The target was a BrnT family toxin from Microcystis.

Target sequence: MKYEWDQDKSDANLEKHGLSFEDAPLVFGGKCVTFEDSRFVYGEIRYITLGKLKGRVVLIVHTPRSNKTRIISMRKANNREQKIYQKRLEEN

Starting binder sequence: QVLNIDSEFGKIYLEFYKNYELKTVVKRVQKKLKERGLKSFTEKQIKIVEKVVHEDFDGDVDADDEKEIQEVVEASVKKLNQ

Modelled complex:
């Protein structure tokens, strides 16, 4: 599995959210839920993935690039997102 | 890479986001800004709040993020009023 990102954005994300894009592969390697991000019109297809990082539910926005996954942003899930994620995992 | 898309979960999340998360965050930000002297909001100013939530906070806010959103939105709204 191949990943890419803008390093300046990863550095800003680490400062802003305490999360480096370097940790995104750990999230994708675990139990996660992915769906198309249609919250806004982005001009490209984007996806939201909810998964766990070190026991915390996180939300990753990403977009496909050929055979790579480009990481756009990464943040902690709020309480409602954690509950929705956990409920979906129980249905599996 | 092949993504395992969960469209059913996606519909549930997006409906919840639209009806509760975004509206709730916008209302809370508006309330906090009113308490700080910004008395009313036009549709353009509401769109600024929505845009900041989407672009800077990835469409979501927890208690730790809300203060930062208020500051960014306040600065953006003040520019429009100048």
């Amino acid at each position: 599995m191949k990943y890419e990102w803008d390093q300046d954005k990863s550095d800003a994300n680490l400062e802003k959210h305490g999360l480096s894009f370097e940790d995104a592969p750990l999230v994708f390697g675990g139990k996660c839920v992915t769906f198309e991000d249609s919250r806004f019109v982005y001009g490209e297809i984007r996806y939201i993935t909810l998964g766990k990082l070190k026991g915390r539910v996180v939300l990753i926005v990403h977009t496909p690039r050929s055979n790579k996954t480009r990481i756009i942003s990464m943040r902690k899930a709020n309480n409602r997102e954690q509950k929705i994620y956990q409920k979906r995992l129980e249905e599996n | 890479q092949v993504l395992n898309i969960d469209s059913e979960f996606g519909k549930i999340y997006l409906e919840f986001y639209k009806n509760y998360e975004l509206k709730t965050v916008v209302k809370r930000v508006q309330k906090k800004l009113k308490e700080r002297g910004l008395k009313s909001f036009t549709e353009k100013q509401i769109k600024i709040v929505e845009k900041v939530v989407h672009e800077d906070f990835d469409g979501d806010v927890d208690a730790d993020d809300e203060k930062e959103i208020q500051e960014v939105v306040e600065a953006s709204v003040k520019k429009l009023n100048q």

All structures and binding outcomes below were computed, not measured.

## Trial 1: position 17

Tyr17→Glu replaced an aromatic residue in the binder's first helix with an acid. The starting design, the initial reference, could not be placed reliably on the target, so its contacts were unknown. When the mutation was introduced, predicted binding weakened. The variant also lacked a dependable pose, leaving the loss unexplained.

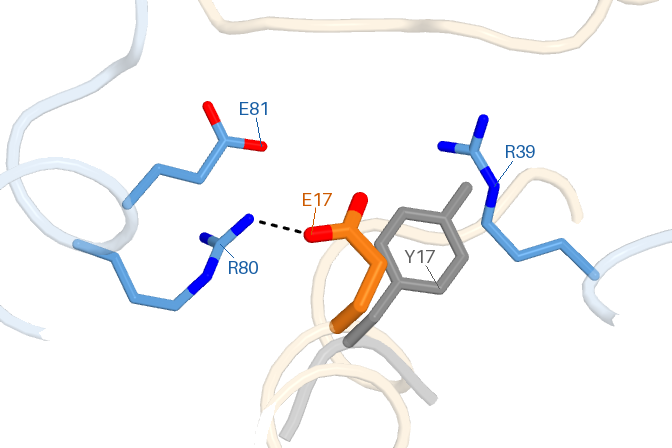
Tyr17→Glu near target Arg39, Arg80 and Glu81, with the old side chain gray, the new one orange and target residues blue. Only one of the repeated predictions is pictured each time, with dashes for its possible hydrogen bonds; only those that persist from model to model count as bonds in the text.

## Trial 2: positions 14 and 60

Leu14→Phe/Asp60→Asn enlarged a first-helix side chain and neutralized a loop charge. The binder with both mutations was predicted to underperform the reference. Its placement remained uncertain, and neither mutation could be singled out.

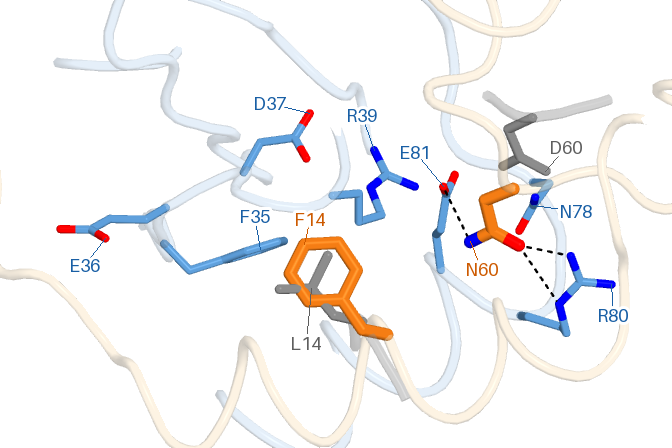
Leu14→Phe/Asp60→Asn with target residues including Phe35, Arg39 and Arg80.

## Trial 3: position 10

Gly10→Trp put a bulky ring into the first helix, where there had been no side chain. Here the mutation lowered predicted binding. No trustworthy complex emerged to show why.

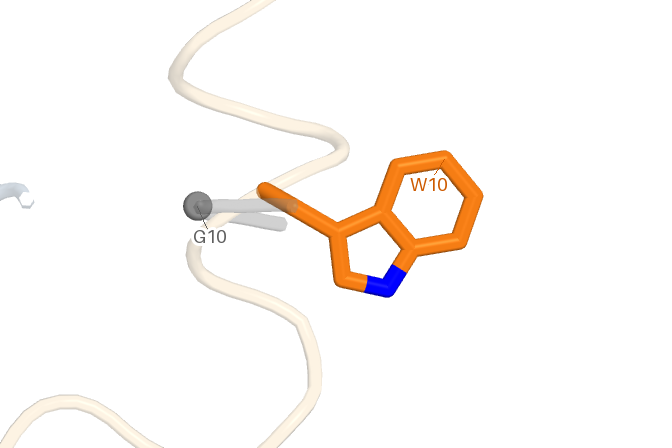
Gly10→Trp, with the old binder overlaid on the new pose and no target residue close enough to draw.

## Trial 4: positions 16 and 61

Phe16→His/Val61→Ile made a first-helix ring more polar and slightly enlarged a loop residue. With these swapped in, the design ended up a weaker predicted binder, again without interpretable contacts.

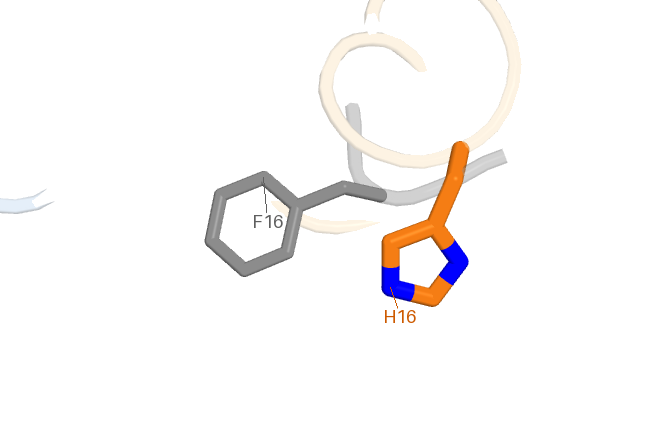
Phe16→His, with the old binder overlaid on the new pose and no target residue within drawing range.

## Trial 5: positions 57 and 62

Phe57→Leu/Asp62→Ser removed a ring from the second helix and a charge from the following loop. Assessed against the target, the variant showed a loss in computed affinity. Its binding mode was unresolved.

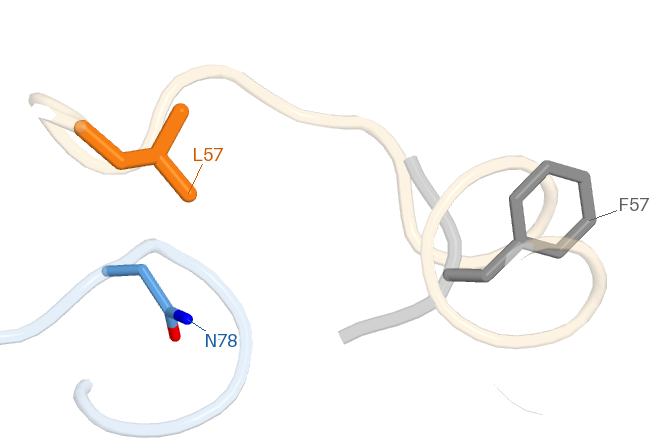
Phe57→Leu near target Asn78, with the old binder overlaid on the new pose.

## Trial 6: positions 9 and 54

Phe9→Tyr/His54→Gln added a hydroxyl in the first helix and replaced an imidazole with an amide in the second. When the pair was introduced, modelled binding weakened. The pose was still too uncertain to suggest a cause.

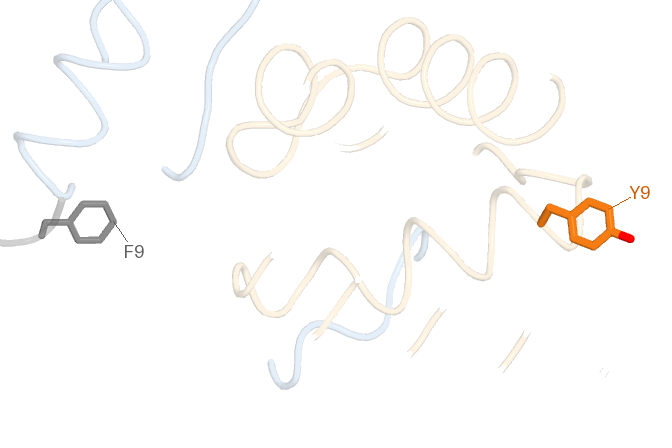
Phe9→Tyr, with the old binder overlaid on the new pose and no target residue near enough to show.

## Trial 7: positions 14 and 38

Leu14→Phe/Leu38→Ile combined the first-helix phenylalanine with a loop substitution, both at sites with no established contacts. This binder was predicted to outbind the reference and replaced it.

A well-defined complex appeared, with binder Phe14 against target Phe35, Glu36, Asp37, Ser38, Arg39 and Ile48. Ile38 made no consistent target contact. The broad ring may have helped seat the helix, but it had also been present in the unfavorable trial 2, so its effect apparently depended on the accompanying mutation.

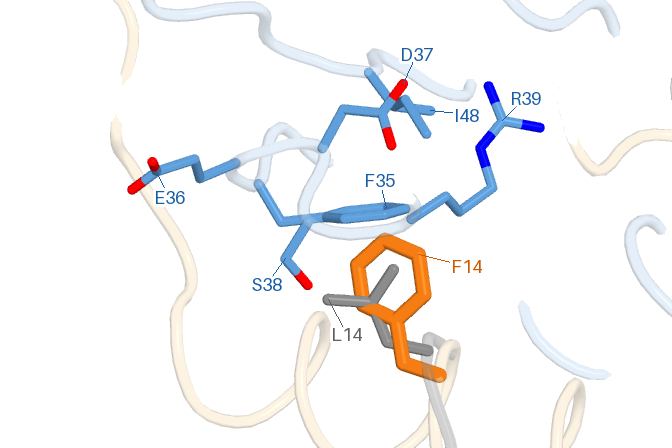
Leu14→Phe beside target Phe35 through Arg39 and Ile48.

## Trial 8: positions 5 and 62

Ile5→Glu/Asp62→Asn altered two binder loops. Ile5 had rested on target Thr34 and Tyr47, and Asp62 had formed a salt bridge with target Arg80. Here the mutations raised predicted binding, and both were carried forward.

Glu5 lay near the similarly charged target Glu36, while Asn62 only grazed target Asn78. Binder Glu55 gained contact with target Phe40, but the local changes looked unfavorable and did not explain the improvement.

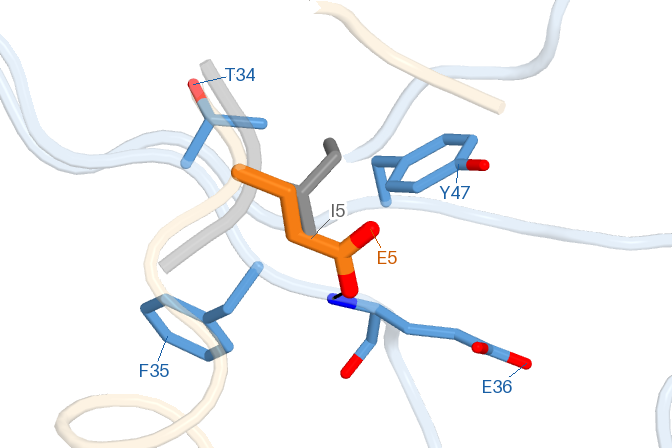
Ile5→Glu with target Thr34, Phe35, Glu36 and Tyr47.

## Trial 9: position 6

Asp6→Leu changed a loop residue that touched target Val33, made a backbone-to-backbone hydrogen bond with Thr34 and paired with Arg88. With leucine swapped in, the design ended up a far weaker predicted binder, and the reference was kept.

The complex could no longer be modelled reliably. Leucine cannot form the salt bridge, which probably helped hold this loop against the target strand.

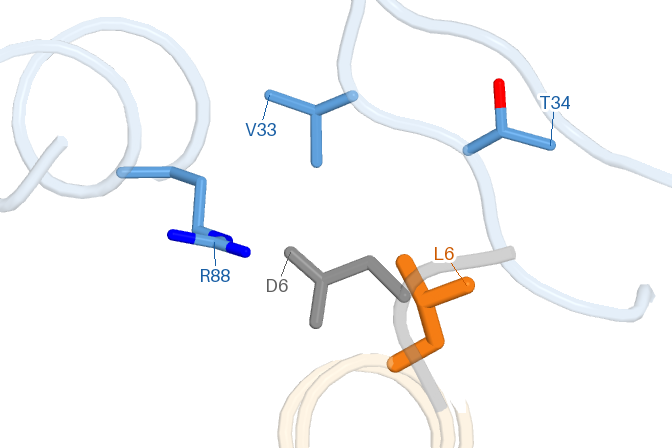
Asp6→Leu with target Val33, Thr34 and Arg88.

## Trial 10: position 68

Glu68→Asp shortened a third-helix acid that lay against target Lys16. The variant showed a gain in computed affinity and became the reference.

Asp68 made only glancing contact with target Lys16 and His17, and binder Asp60 lost a hydrogen bond to target Ser73. The shorter acid may have fitted better, though the contacts gave no clear reason.

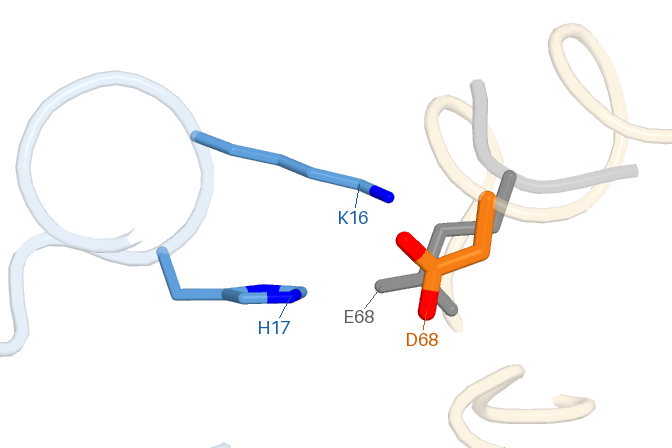
Glu68→Asp beside target Lys16 and His17.

## Trial 11: position 60

Asp60→Ala trimmed a loop residue that hydrogen-bonded to target His17, touched Ser73 and formed a salt bridge with Arg75. When alanine was introduced, predicted binding improved, and the mutation was retained.

Ala60 still touched target Arg75, now joined by binder Asn62, and binder Asp68 took over hydrogen bonding to His17. Binder His54 lost contact with target Arg39. A small side chain plausibly let the loop settle without the cost of stripping water from a polar group.

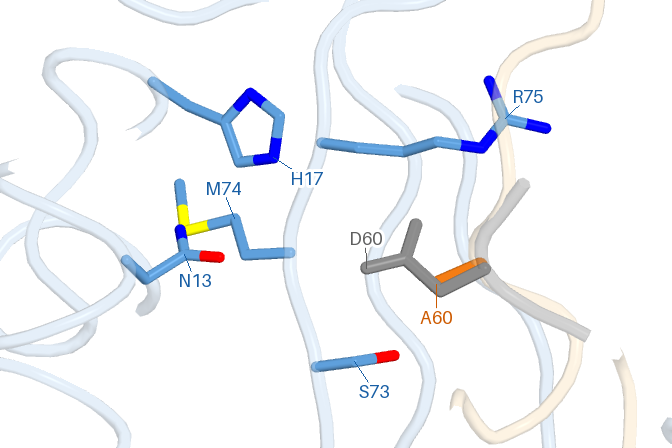
Asp60→Ala with target residues including His17, Ser73 and Arg75.

## Trial 12: positions 5 and 65

Glu5→Met/Asp65→Ser removed two loop acids, the first near target Glu36 and the second brushing His17. The binder with both was predicted to roughly match the reference, which stayed in place.

Met5 lay against target Thr34, Phe35 and Tyr47, whereas Ser65 had no stable partner. Binder Phe9 reached target Tyr85, and the Ala60 backbone hydrogen-bonded to Arg75. Loss of the binder's Asp68 bond to His17 and Asp6 contact with Val33 may have offset these gains.

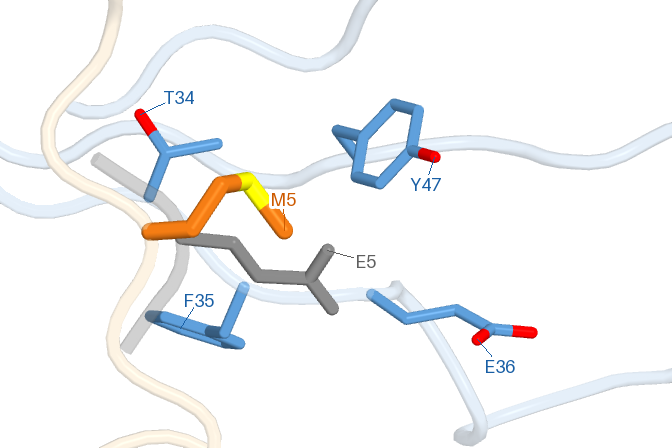
Glu5→Met with target Thr34, Phe35, Glu36 and Tyr47.

## Trial 13: positions 64 and 65

Asp64→Ala/Asp65→Asn neutralized adjacent loop residues. Asp64 had touched target Asn78 and paired with Arg80, while Asp65 had only skimmed His17. Here the mutations sharply lowered predicted binding and were discarded.

Neither new residue held a target contact, and binder Glu21 also lost its salt bridge to Arg80, among other shifts. Leaving that arginine without both acidic partners was a likely cause, although the two mutations were not separated.

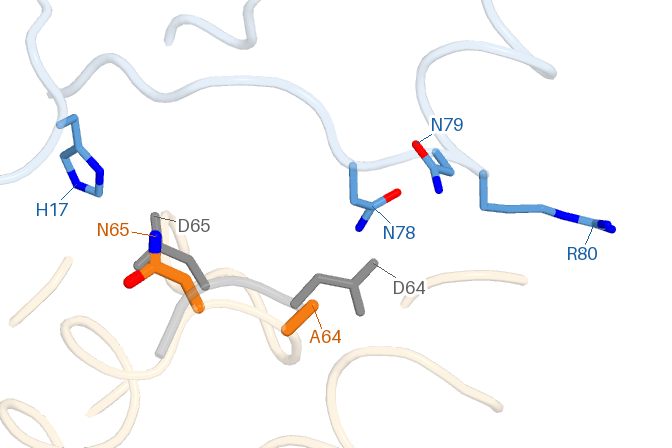
Asp64→Ala/Asp65→Asn with target His17, Asn78, Asn79 and Arg80.

## Trial 14: positions 5 and 16

Glu5→Ile/Phe16→Leu restored the original loop residue near target Glu36 and shrank a first-helix side chain touching target Arg80, Glu81 and Ile84. With these swapped in, the design ended up a stronger predicted binder and became the reference.

Ile5 regained target Thr34 and Tyr47, and Leu16 kept Arg80 and Glu81. Binder Phe9, Ile12 and Tyr13 picked up target Tyr85, Ile84 and Leu59, respectively, while Phe14 lost Ser38. Relief of charge repulsion and closer seating of the helix may both have contributed.

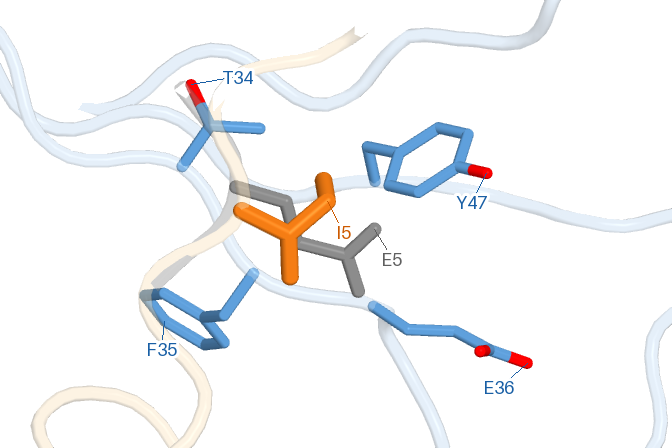
Glu5→Ile with target Thr34, Phe35, Glu36 and Tyr47.

## Trial 15: positions 14 and 64

Phe14→Tyr/Asp64→Thr changed the helix ring lying on target Arg39 and the loop acid engaging Asn78 and Arg80. The variant showed a large loss in computed affinity and was not kept.

Tyr14 still met Arg39, but Thr64 made no lasting contact, and the binder's Ala60 backbone lost its hydrogen bond to target Arg75. As in trial 13, the missing salt bridge at position 64 was a plausible cause, though a cost from tyrosine could not be excluded.

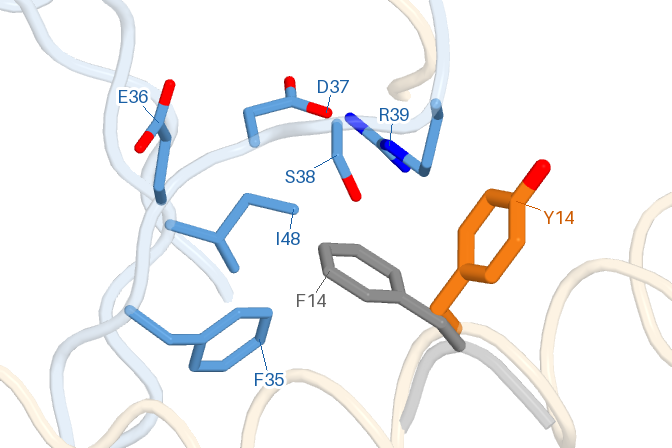
Phe14→Tyr beside target Phe35 through Arg39 and Ile48.

## Trial 16: positions 5 and 60

Ile5→Leu/Ala60→Glu changed two loop residues. Ile5 had contacted target Thr34 and Tyr47, and the Ala60 backbone had hydrogen-bonded to Arg75. When both were introduced, predicted binding weakened greatly, and the reference was unchanged.

Leu5 kept the same partners. Glu60 formed salt bridges with target Arg39 and Arg75 and touched Val61, but binder Asp58 and Asn62 lost contact with target Ile72 and Arg75, respectively. The long acid may have displaced the loop, consistent with trial 11, although leucine's effect was not isolated.

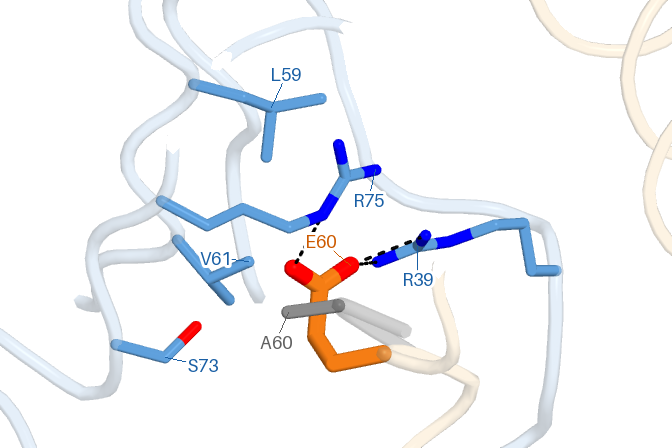
Ala60→Glu with target residues including Arg39, Val61 and Arg75.

## Final design and target preferences

The best design came from trial 14 and carried Leu14→Phe/Phe16→Leu/Leu38→Ile/Asp60→Ala/Asp62→Asn/Glu68→Asp. It was predicted to bind far better than the start, through a confidently modelled interface.

Final binder sequence: QVLNIDSEFGKIYFELYKNYELKTVVKRVQKKLKERGIKSFTEKQIKIVEKVVHEDFDGAVNADDEKDIQEVVEASVKKLNQ

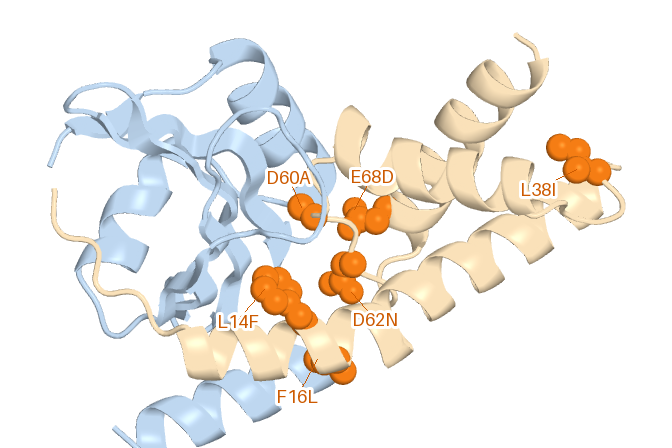
The final complex, with the target pale blue, the binder pale orange and side chains differing from the start as orange spheres.

The predictions favored nonpolar and aromatic side chains along the binder's first helix and the loop before it. Ile5 covered target Thr34 and Tyr47, while Phe9, Ile12 and Tyr13 together covered a patch including Val33, Phe35, Leu50, Leu59, Ile84 and Tyr85. Binder Phe14 and Tyr17 lay on target Arg39, and Leu16 on Arg80 and Glu81. Several of these positions were never varied alone.

Around this core, the models favored binder acids facing the target's basic side chains: Asp6 with Arg88, Glu21 and Asp64 with Arg80, Asp58 with Lys9 and Arg46, and Glu71 with Lys16. Position 68 preferred the shorter aspartate, which bonded to target His17, and position 60 preferred a small alanine beside Arg75. The predictions argued against removing the charge at 6, probably also at 64, and against placing an acid at 60, even where it formed extra salt bridges.